# Side-chain swaps in a minibinder against a Pigmentibacter monooxygenase

The starting design is a 66-residue minibinder, set edge to edge with a strand of an antibiotic biosynthesis monooxygenase from Pigmentibacter.

Target sequence: MKTLLTSFAALFISLNAFSVTPNQDLKKALIVTVKAKPGKGKQALDYLASANPLKVVENEKETKTWYFVKLNEETFYVFDTFTTEEGRNAHIAGDIPKAVNAKPDLFFPLEVKKVDVVMSAQPK

Starting design: MLELIYETDDYRIYYEKIGNGIGVYYQTKDGDFYMLDVLDPDEDPEDYIDELEELAEEYEEYLRRR

Co-folded model of the target and the binder:
Amino acid sequence: MKTLLTSFAALFISLNAFSVTPNQDLKKALIVTVKAKPGKGKQALDYLASANPLKVVENEKETKTWYFVKLNEETFYVFDTFTTEEGRNAHIAGDIPKAVNAKPDLFFPLEVKKVDVVMSAQPK
Amino acid sequence: MLELIYETDDYRIYYEKIGNGIGVYYQTKDGDFYMLDVLDPDEDPEDYIDELEELAEEYEEYLRRR
Repeated sequence: MKTLLTSFAALFISLNAFSVTPNQDLKKALIVTVKAKPGKGKQALDYLASANPLKVVENEKETKTWYFVKLNEETFYVFDTFTTEEGRNAHIAGDIPKAVNAKPDLFFPLEVKKVDVVMSAQPK
Repeated sequence: MLELIYETDDYRIYYEKIGNGIGVYYQTKDGDFYMLDVLDPDEDPEDYIDELEELAEEYEEYLRRR
């Protein structure tokens, strides 16, 4: 009797441990530097906002997180994660990089680092 | 995956097939990658080599001024 209950409790503990958000689903990432041409930082940011990037990312099936951050008026970083290398490739060929590449008068070429996600967490 | 299409003493240009596109990159002497363009999957990077070289040279000059 007690041995069977102990085994059942261990099973419950194991099931809770499998409820993980994390690095096994988010295997690939990009670290991107977006640099506006001198004096063009506001125009570049306004242009990117007008391309509706949040809607673009929402429609990308394997893009799981997407952070666009501002270092200063002319330098921004993107950190985004993907479930697979193929999903990362689809984002690279997607509408956000195309929008940036279409404006060489606003942007320098994007610096792109393809990286692996080693550890990740989303508390709650 | 990356295929070399142009090389000087100062930089290299590569392409890679990336799902529904072709990514074209410039690599600096320090090894950093910059995206020059994303072409349609039926395009040939060799058809654009003069334009790609021009973009790479422009950015090389910018980097030298930093």

The binder's fourth strand pairs with the target through backbone hydrogen bonds, Phe33 to target Val112 and Met35 to target Leu110. On one side, the binder's Ile18 and Val38 lean on a target helix around Ala93. On the other, its own helix covers target Phe108 and Pro109.

All structures and outcomes here are computed, not measured. Each candidate is built on the incumbent, the best design so far, and compared with it. Swapped residues are always the binder's, and residues numbered above 66 are always the target's.

## Proline in place of Asp32, glutamine in place of Met35, alanine in place of Leu36

Asp32 sits near the like-charged target Glu111, Met35 pairs with Leu110, and Leu36 touches Pro109. What happens when all three strand residues change?

Prediction: The candidate ranks far worse. Pro32 rests on Glu111 and Gln35 hydrogen-bonds to Asn101, but the binder's Tyr59 loses Pro109. Proline may strain the strand, though no swap is isolated.

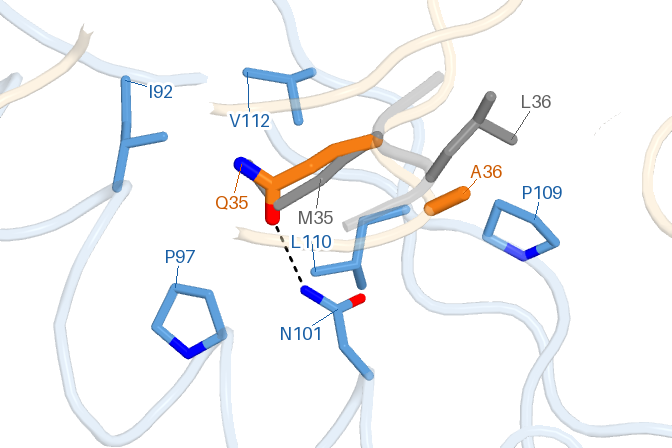
Gln35 and Ala36 near target Asn101, Pro109 and Leu110, with old side chains gray, new ones orange and target residues blue. The close-ups each come from a single predicted structure, whose polar contacts are dashed; the text follows the consensus of the predictions, so the two can differ.

## Tryptophan in place of Met35, isoleucine in place of Tyr62

Met35 pairs with target Leu110, while helical Tyr62 lies against target Lys35 and Phe108. Can an aromatic ring move from helix to strand?

Prediction: The pair is predicted to be damaging. Trp35 reaches Ile92, Pro97 and Asn101, but Ile62 leaves target Lys35, and the salt bridge from binder Glu58 to target Lys37 disappears. The helix's losses may outweigh the gains.

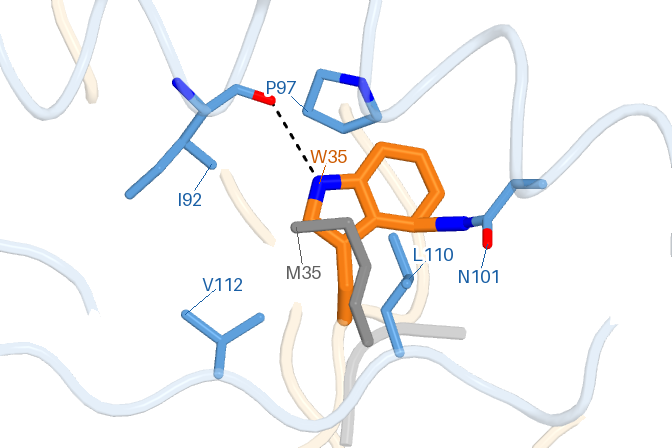
Trp35 beside target Ile92, Pro97 and Asn101.

## Tryptophan in place of Asn20, leucine in place of Glu58

Asn20, in a loop, grazes target Ala93, and Glu58 bridges to target Lys37. Do hydrophobic side chains suit these polar positions?

Prediction: This one ranks far worse, with no reliable binding pose. Loop crowding or the missing charge could be responsible.

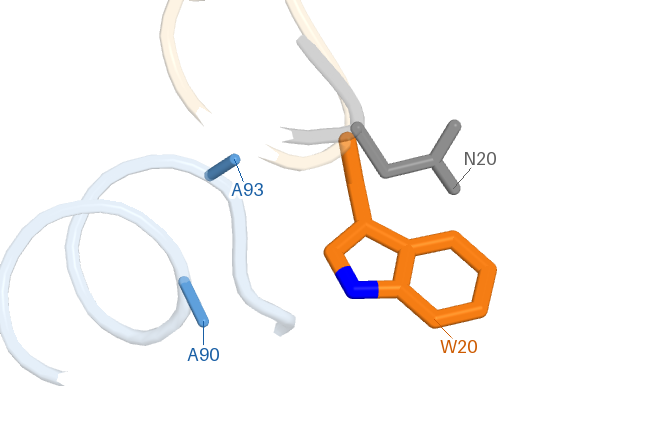
Trp20 overlaid on the earlier pose, near target Ala90 and Ala93.

## Isoleucine in place of Tyr25, phenylalanine in place of Tyr59

Tyr25, on the third strand, skims target Ile92 and Lys114; Tyr59 covers Phe108 and Pro109. Can both tyrosines go?

Prediction: The swaps look severely damaging, and the model cannot place the binder with confidence. Phe59 lacks only a hydroxyl, so suspicion leans toward the smaller Ile25, without proof.

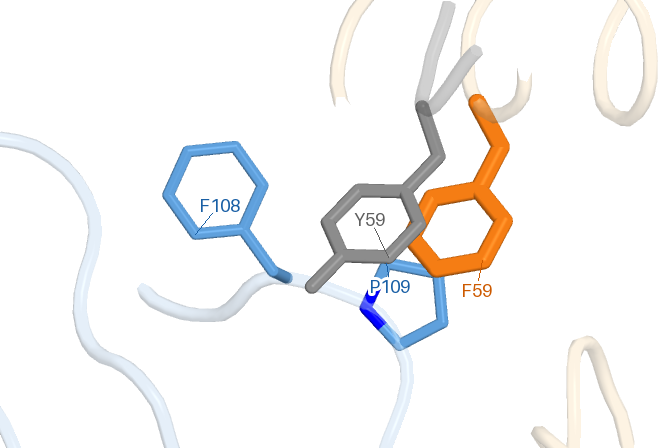
Phe59 with target Phe108 and Pro109.

## Leucine in place of Tyr14, leucine in place of Ile18

Tyr14, on the second strand, has no lasting target contact, whereas Ile18 nestles against Asn89, Ile92 and Ala93. What do two leucines do?

Prediction: The candidate ranks better and becomes the incumbent. Leu18 keeps the same partners and Leu14 stays clear. Binder Met35 gains Asn101, although Glu58 loses its bridge. Leucine may fit the target helix more comfortably, but the contacts do not settle it.

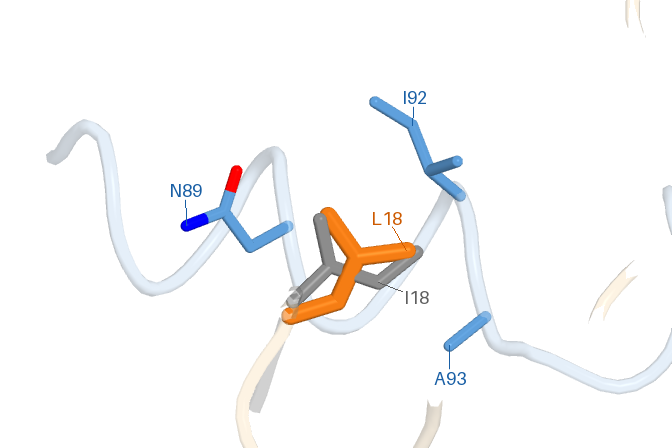
Leu18 against target Asn89, Ile92 and Ala93.

## Asparagine in place of Leu18, tyrosine in place of Phe33

Leu18 covers that helical patch, and Phe33 pairs with target Val112. Is there room for more polarity?

Prediction: The result ranks far worse. Tyr33 keeps the pairing, and Asn18 hydrogen-bonds to the Asn89 backbone but abandons Ile92 and Ala93. That bond seems a poor trade for nonpolar packing.

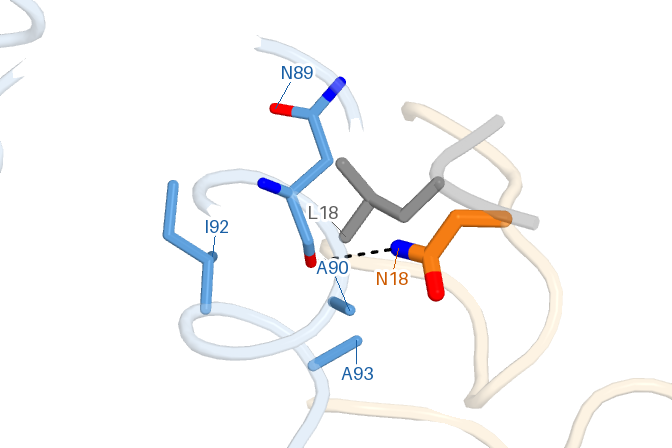
Asn18 near target Asn89, Ile92 and Ala93.

## Tyrosine in place of Leu18, lysine in place of Tyr34, phenylalanine in place of Tyr62

Leu18 meets the target helix, Tyr34 lies over Pro109 and Glu111, and Tyr62 touches Phe108 while hydrogen-bonding to target Lys35. How does the interface take changes at all three?

Prediction: Heavy damage is predicted, and no dependable pose emerges. Extra bulk at 18, the lost ring at 34 and the lost hydroxyl at 62 are all plausible causes.

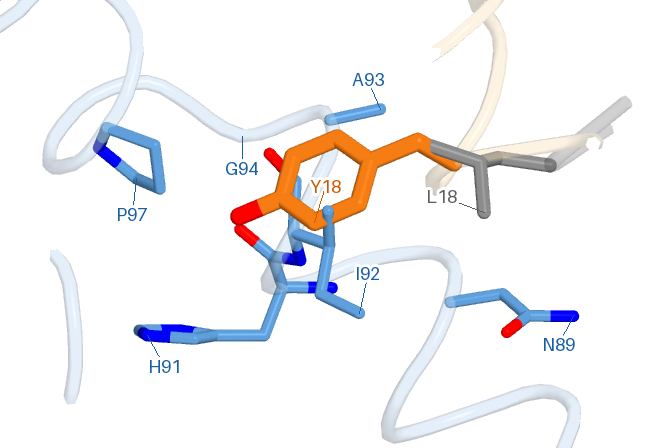
Tyr18 overlaid on the earlier pose, by target Asn89, Ile92 and Ala93.

## Glutamate in place of Val38, phenylalanine in place of Tyr62

Val38 touches target Ala93 from the fourth strand, and Tyr62 bonds to target Lys35. What comes of adding a charge and removing a hydroxyl?

Prediction: The candidate ranks far worse. Phe62 keeps Phe108 but loses the hydrogen bond. Glu38 still meets Ala93, whose methyl group probably offers a carboxylate little.

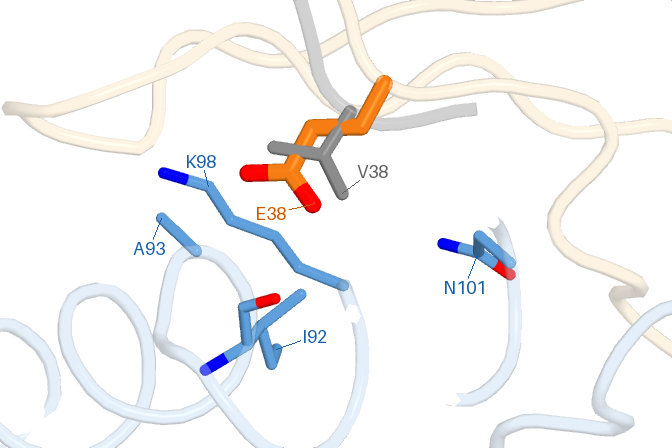
Glu38 near target Ala93 and Lys98.

## Asparagine in place of Phe33, proline in place of Tyr59

Phe33 holds target Val112 through its backbone, and Tyr59 covers Phe108 and Pro109. Are these rings needed?

Prediction: The pair is predicted to be tolerated, ranking about level, so the incumbent stays. Asn33 preserves the pairing, while Pro59 loses steady contact. New contacts, from binder Tyr25 to Val112 and binder Arg64 to target Lys37, may compensate.

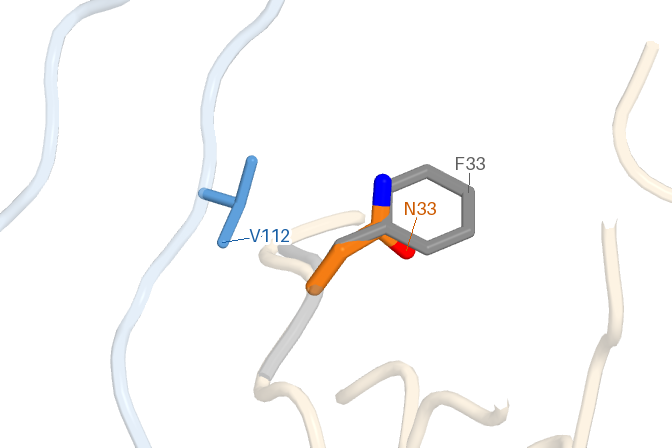
Asn33 opposite target Val112.

## Aspartate in place of Glu16, phenylalanine in place of Tyr25

Glu16, on the second strand, bridges to target Lys114, and Tyr25 brushes Ile92 and Lys114. Do such conservative swaps matter?

Prediction: Together they rank far worse. Asp16 keeps the bridge and Phe25 lightly touches Ile92 and Val112, so the contacts leave the drop unexplained.

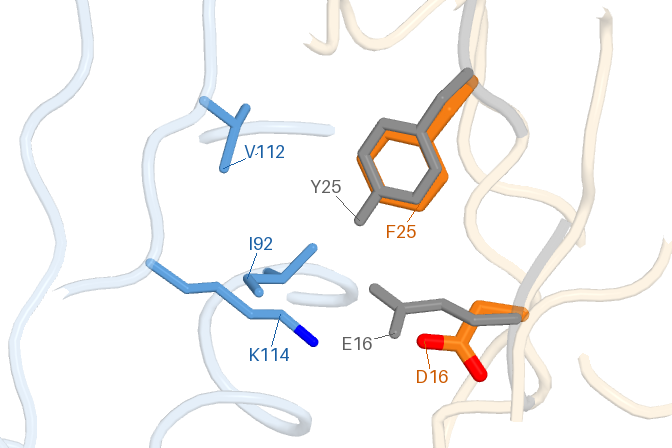
Asp16 and Phe25 near target Ile92, Val112 and Lys114.

## Alanine in place of Phe33, glutamate in place of Val38

Phe33 pairs with target Val112, and Val38 rests on Ala93. How does glutamate fare in different company?

Prediction: This combination is predicted to be strongly damaging. The pairing survives, and Glu38 touches Ala93 and Lys98. Both Glu38 candidates lose the contact between binder Met35 and Asn101, hinting that glutamate unsettles this region.

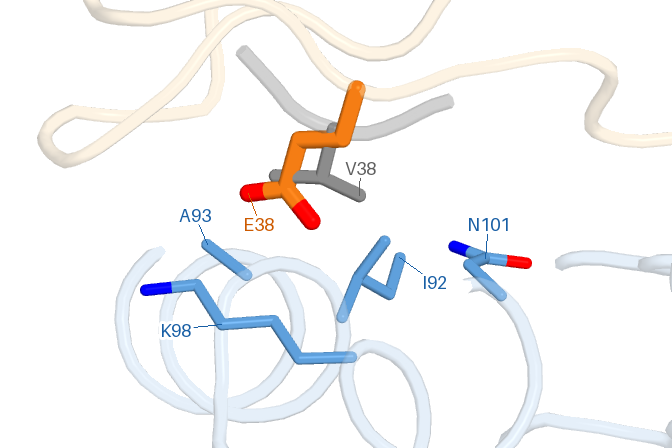
Glu38 with target Ala93, Lys98 and Asn101.

## Tryptophan in place of Tyr25, histidine in place of Tyr59

Tyr25 only just reaches target Ile92 and Lys114, while Tyr59 sits on Phe108 and Pro109. What if one ring grows and the other shrinks?

Prediction: The swaps are predicted to be advantageous, and both enter the incumbent. Trp25 settles onto Ile92 and Val112, His59 retains Pro109, and binder Asp32 gains a salt bridge to Lys113. The broad indole probably fills space that tyrosine left open, though its share is not isolated.

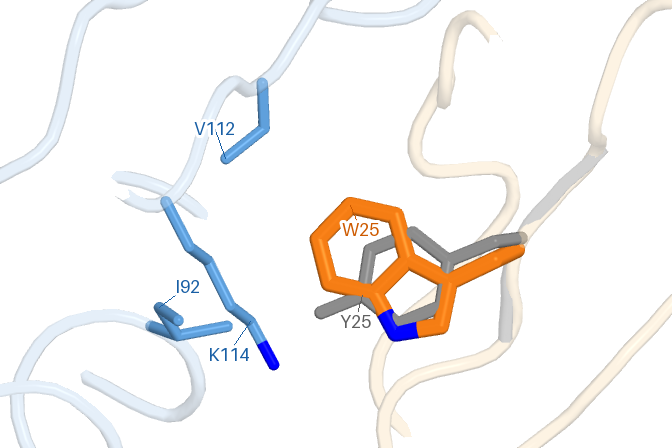
Trp25 among target Ile92, Val112 and Lys114.

## Glycine in place of Met1, aspartate in place of Phe33

Met1 has no stable target contact, and Phe33 pairs with Val112. Can both hydrophobic side chains be spared?

Prediction: The candidate ranks worse. Gly1 stays clear and Asp33 keeps the backbone bond, so the contacts offer no evident cause.

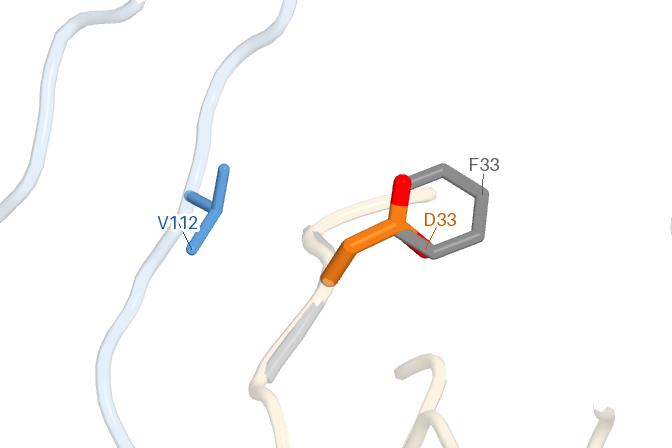
Asp33 opposite target Val112.

## Leucine in place of Met35, glutamine in place of Asp37

Met35 pairs with target Leu110 and touches Asn101, which its strand neighbor Asp37 grazes. Does this stretch respond to gentle changes?

Prediction: Both are tolerated, with no real change in rank, and neither is kept. Leu35 trades Asn101 for Ile92, perhaps an even exchange, and Gln37 remains peripheral.

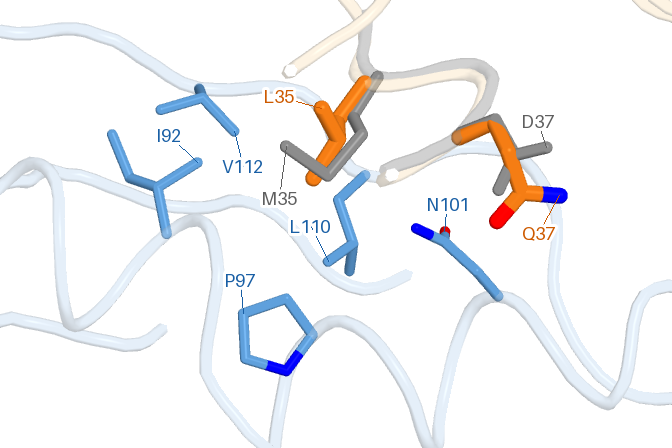
Leu35 and Gln37 near target Ile92, Asn101 and Leu110.

## Glycine in place of Asn20, leucine in place of Met35

Asn20 now hydrogen-bonds to the backbone of target Ala90, and Met35 still meets Asn101 and Leu110. Does the loop need its bond?

Prediction: The candidate ranks about even, leaving the incumbent unchanged. Gly20 merely skims Ala93, and Leu35 again finds Ile92. The loop bond appears dispensable here.

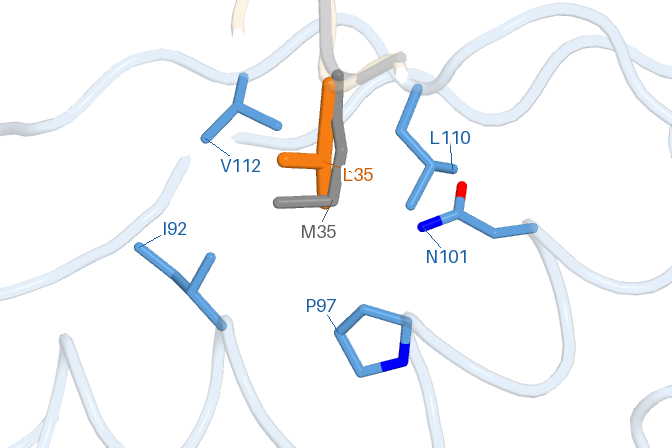
Leu35 with target Ile92 and Leu110.

## Aspartate in place of Phe33, leucine in place of Met35, lysine in place of Leu63

Phe33 and Met35 pair with target Val112 and Leu110, while helical Leu63 makes no regular contact. How do the three swaps combine?

Prediction: The trio ranks better and is carried forward. Both backbone bonds persist, binder Trp25 adds Lys114, and binder Tyr26 and Leu36 meet Pro109. Lys63 stays off the target. Neither Asp33 nor Leu35 brought a gain in earlier company, so Lys63 or the combination may reseat the binder.

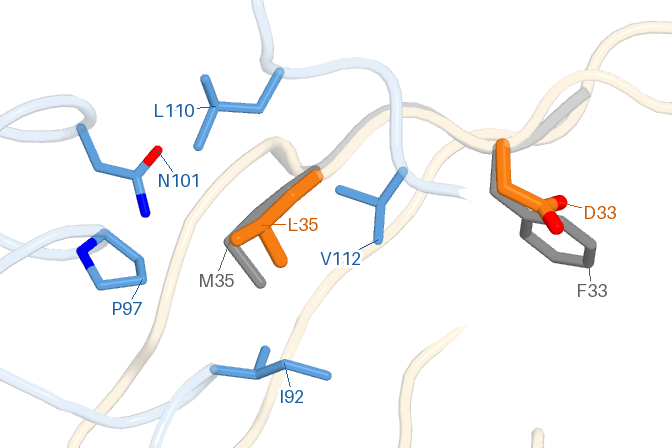
Asp33 and Leu35 opposite target Val112 and Leu110.

## Isoleucine in place of Leu36, arginine in place of His59

Leu36 touches target Pro109, and His59 now covers both Phe108 and Pro109. Will this patch accept new shapes?

Prediction: The swaps are predicted to be very damaging. Ile36 keeps Pro109, but Arg59 leaves the patch and lies near target Lys35, where positive charges probably repel.

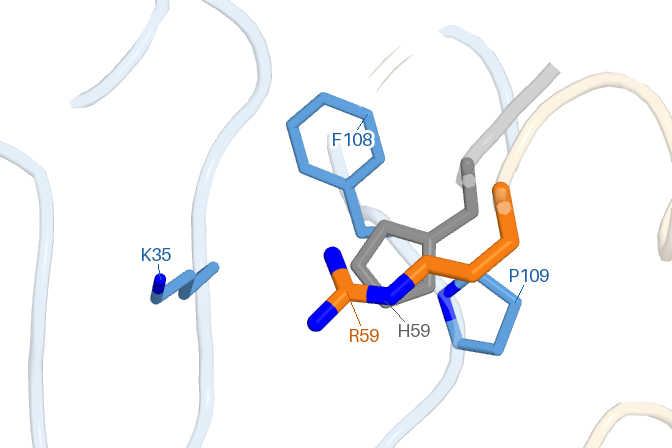
Arg59 near target Lys35, Phe108 and Pro109.

## Arginine in place of Leu18, phenylalanine in place of Leu55

Leu18 lies against target Asn89, Ile92 and Ala93, and helical Leu55 brushes Pro104 and Pro109. Do larger residues fit?

Prediction: The candidate ranks far worse and yields no trustworthy pose. A long, charged arginine likely suits the largely nonpolar patch poorly, though Phe55 may contribute.

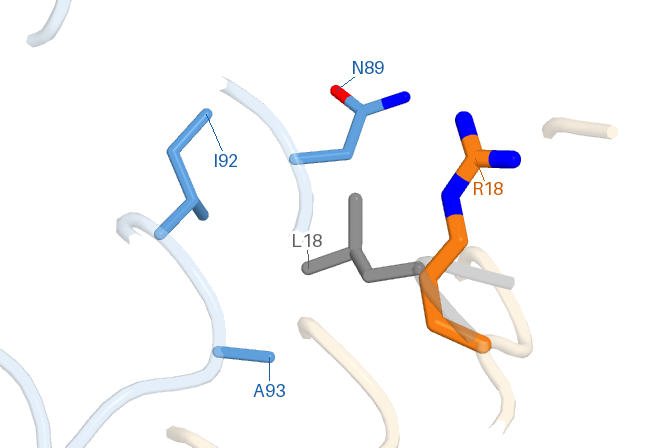
Arg18 with target Asn89, Ile92 and Ala93.

## What this target wants from a binder

The best design overall carries Leu14, Leu18, Trp25, Asp33, Leu35, His59 and Lys63. It ranks far better than the start, with a confidently predicted interface.

Final design: MLELIYETDDYRILYEKLGNGIGVWYQTKDGDDYLLDVLDPDEDPEDYIDELEELAEEHEEYKRRR

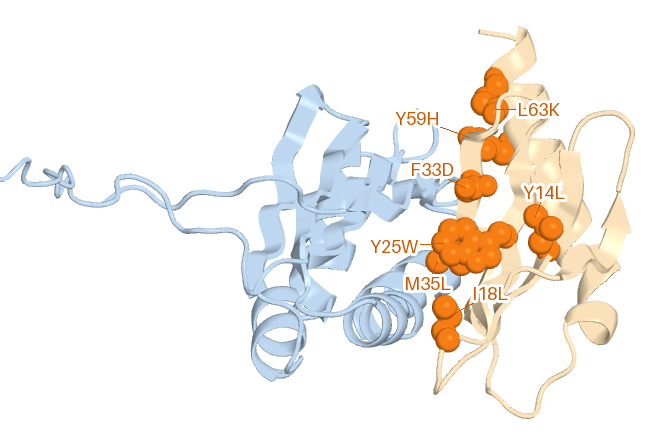
The final complex, target pale blue and binder pale orange, with side chains that differ from the start as orange spheres.

The predictions favor a paired edge strand with nonpolar packing on both sides. Binder positions 33 and 35 hold target Val112 and Leu110 through the backbone, so their side chains can vary. Toward the target helix, the preferred residues are a compact aliphatic leucine at 18, a broad tryptophan at 25 and a small nonpolar valine at 38.

Around target Phe108 and Pro109, the best model uses binder Tyr26, Tyr34, Leu36, His59 and Tyr62, although the ring at 59 proved dispensable in one candidate. The binder's acidic Glu16, Asp32 and Glu58 meet target Lys114, Lys113 and Lys37, respectively.

The predictions argue against polar or bulky residues at 18, glutamate at 38, arginine at 59, proline at 32 and replacing Tyr62. Each warning comes from combined swaps, so none is established on its own.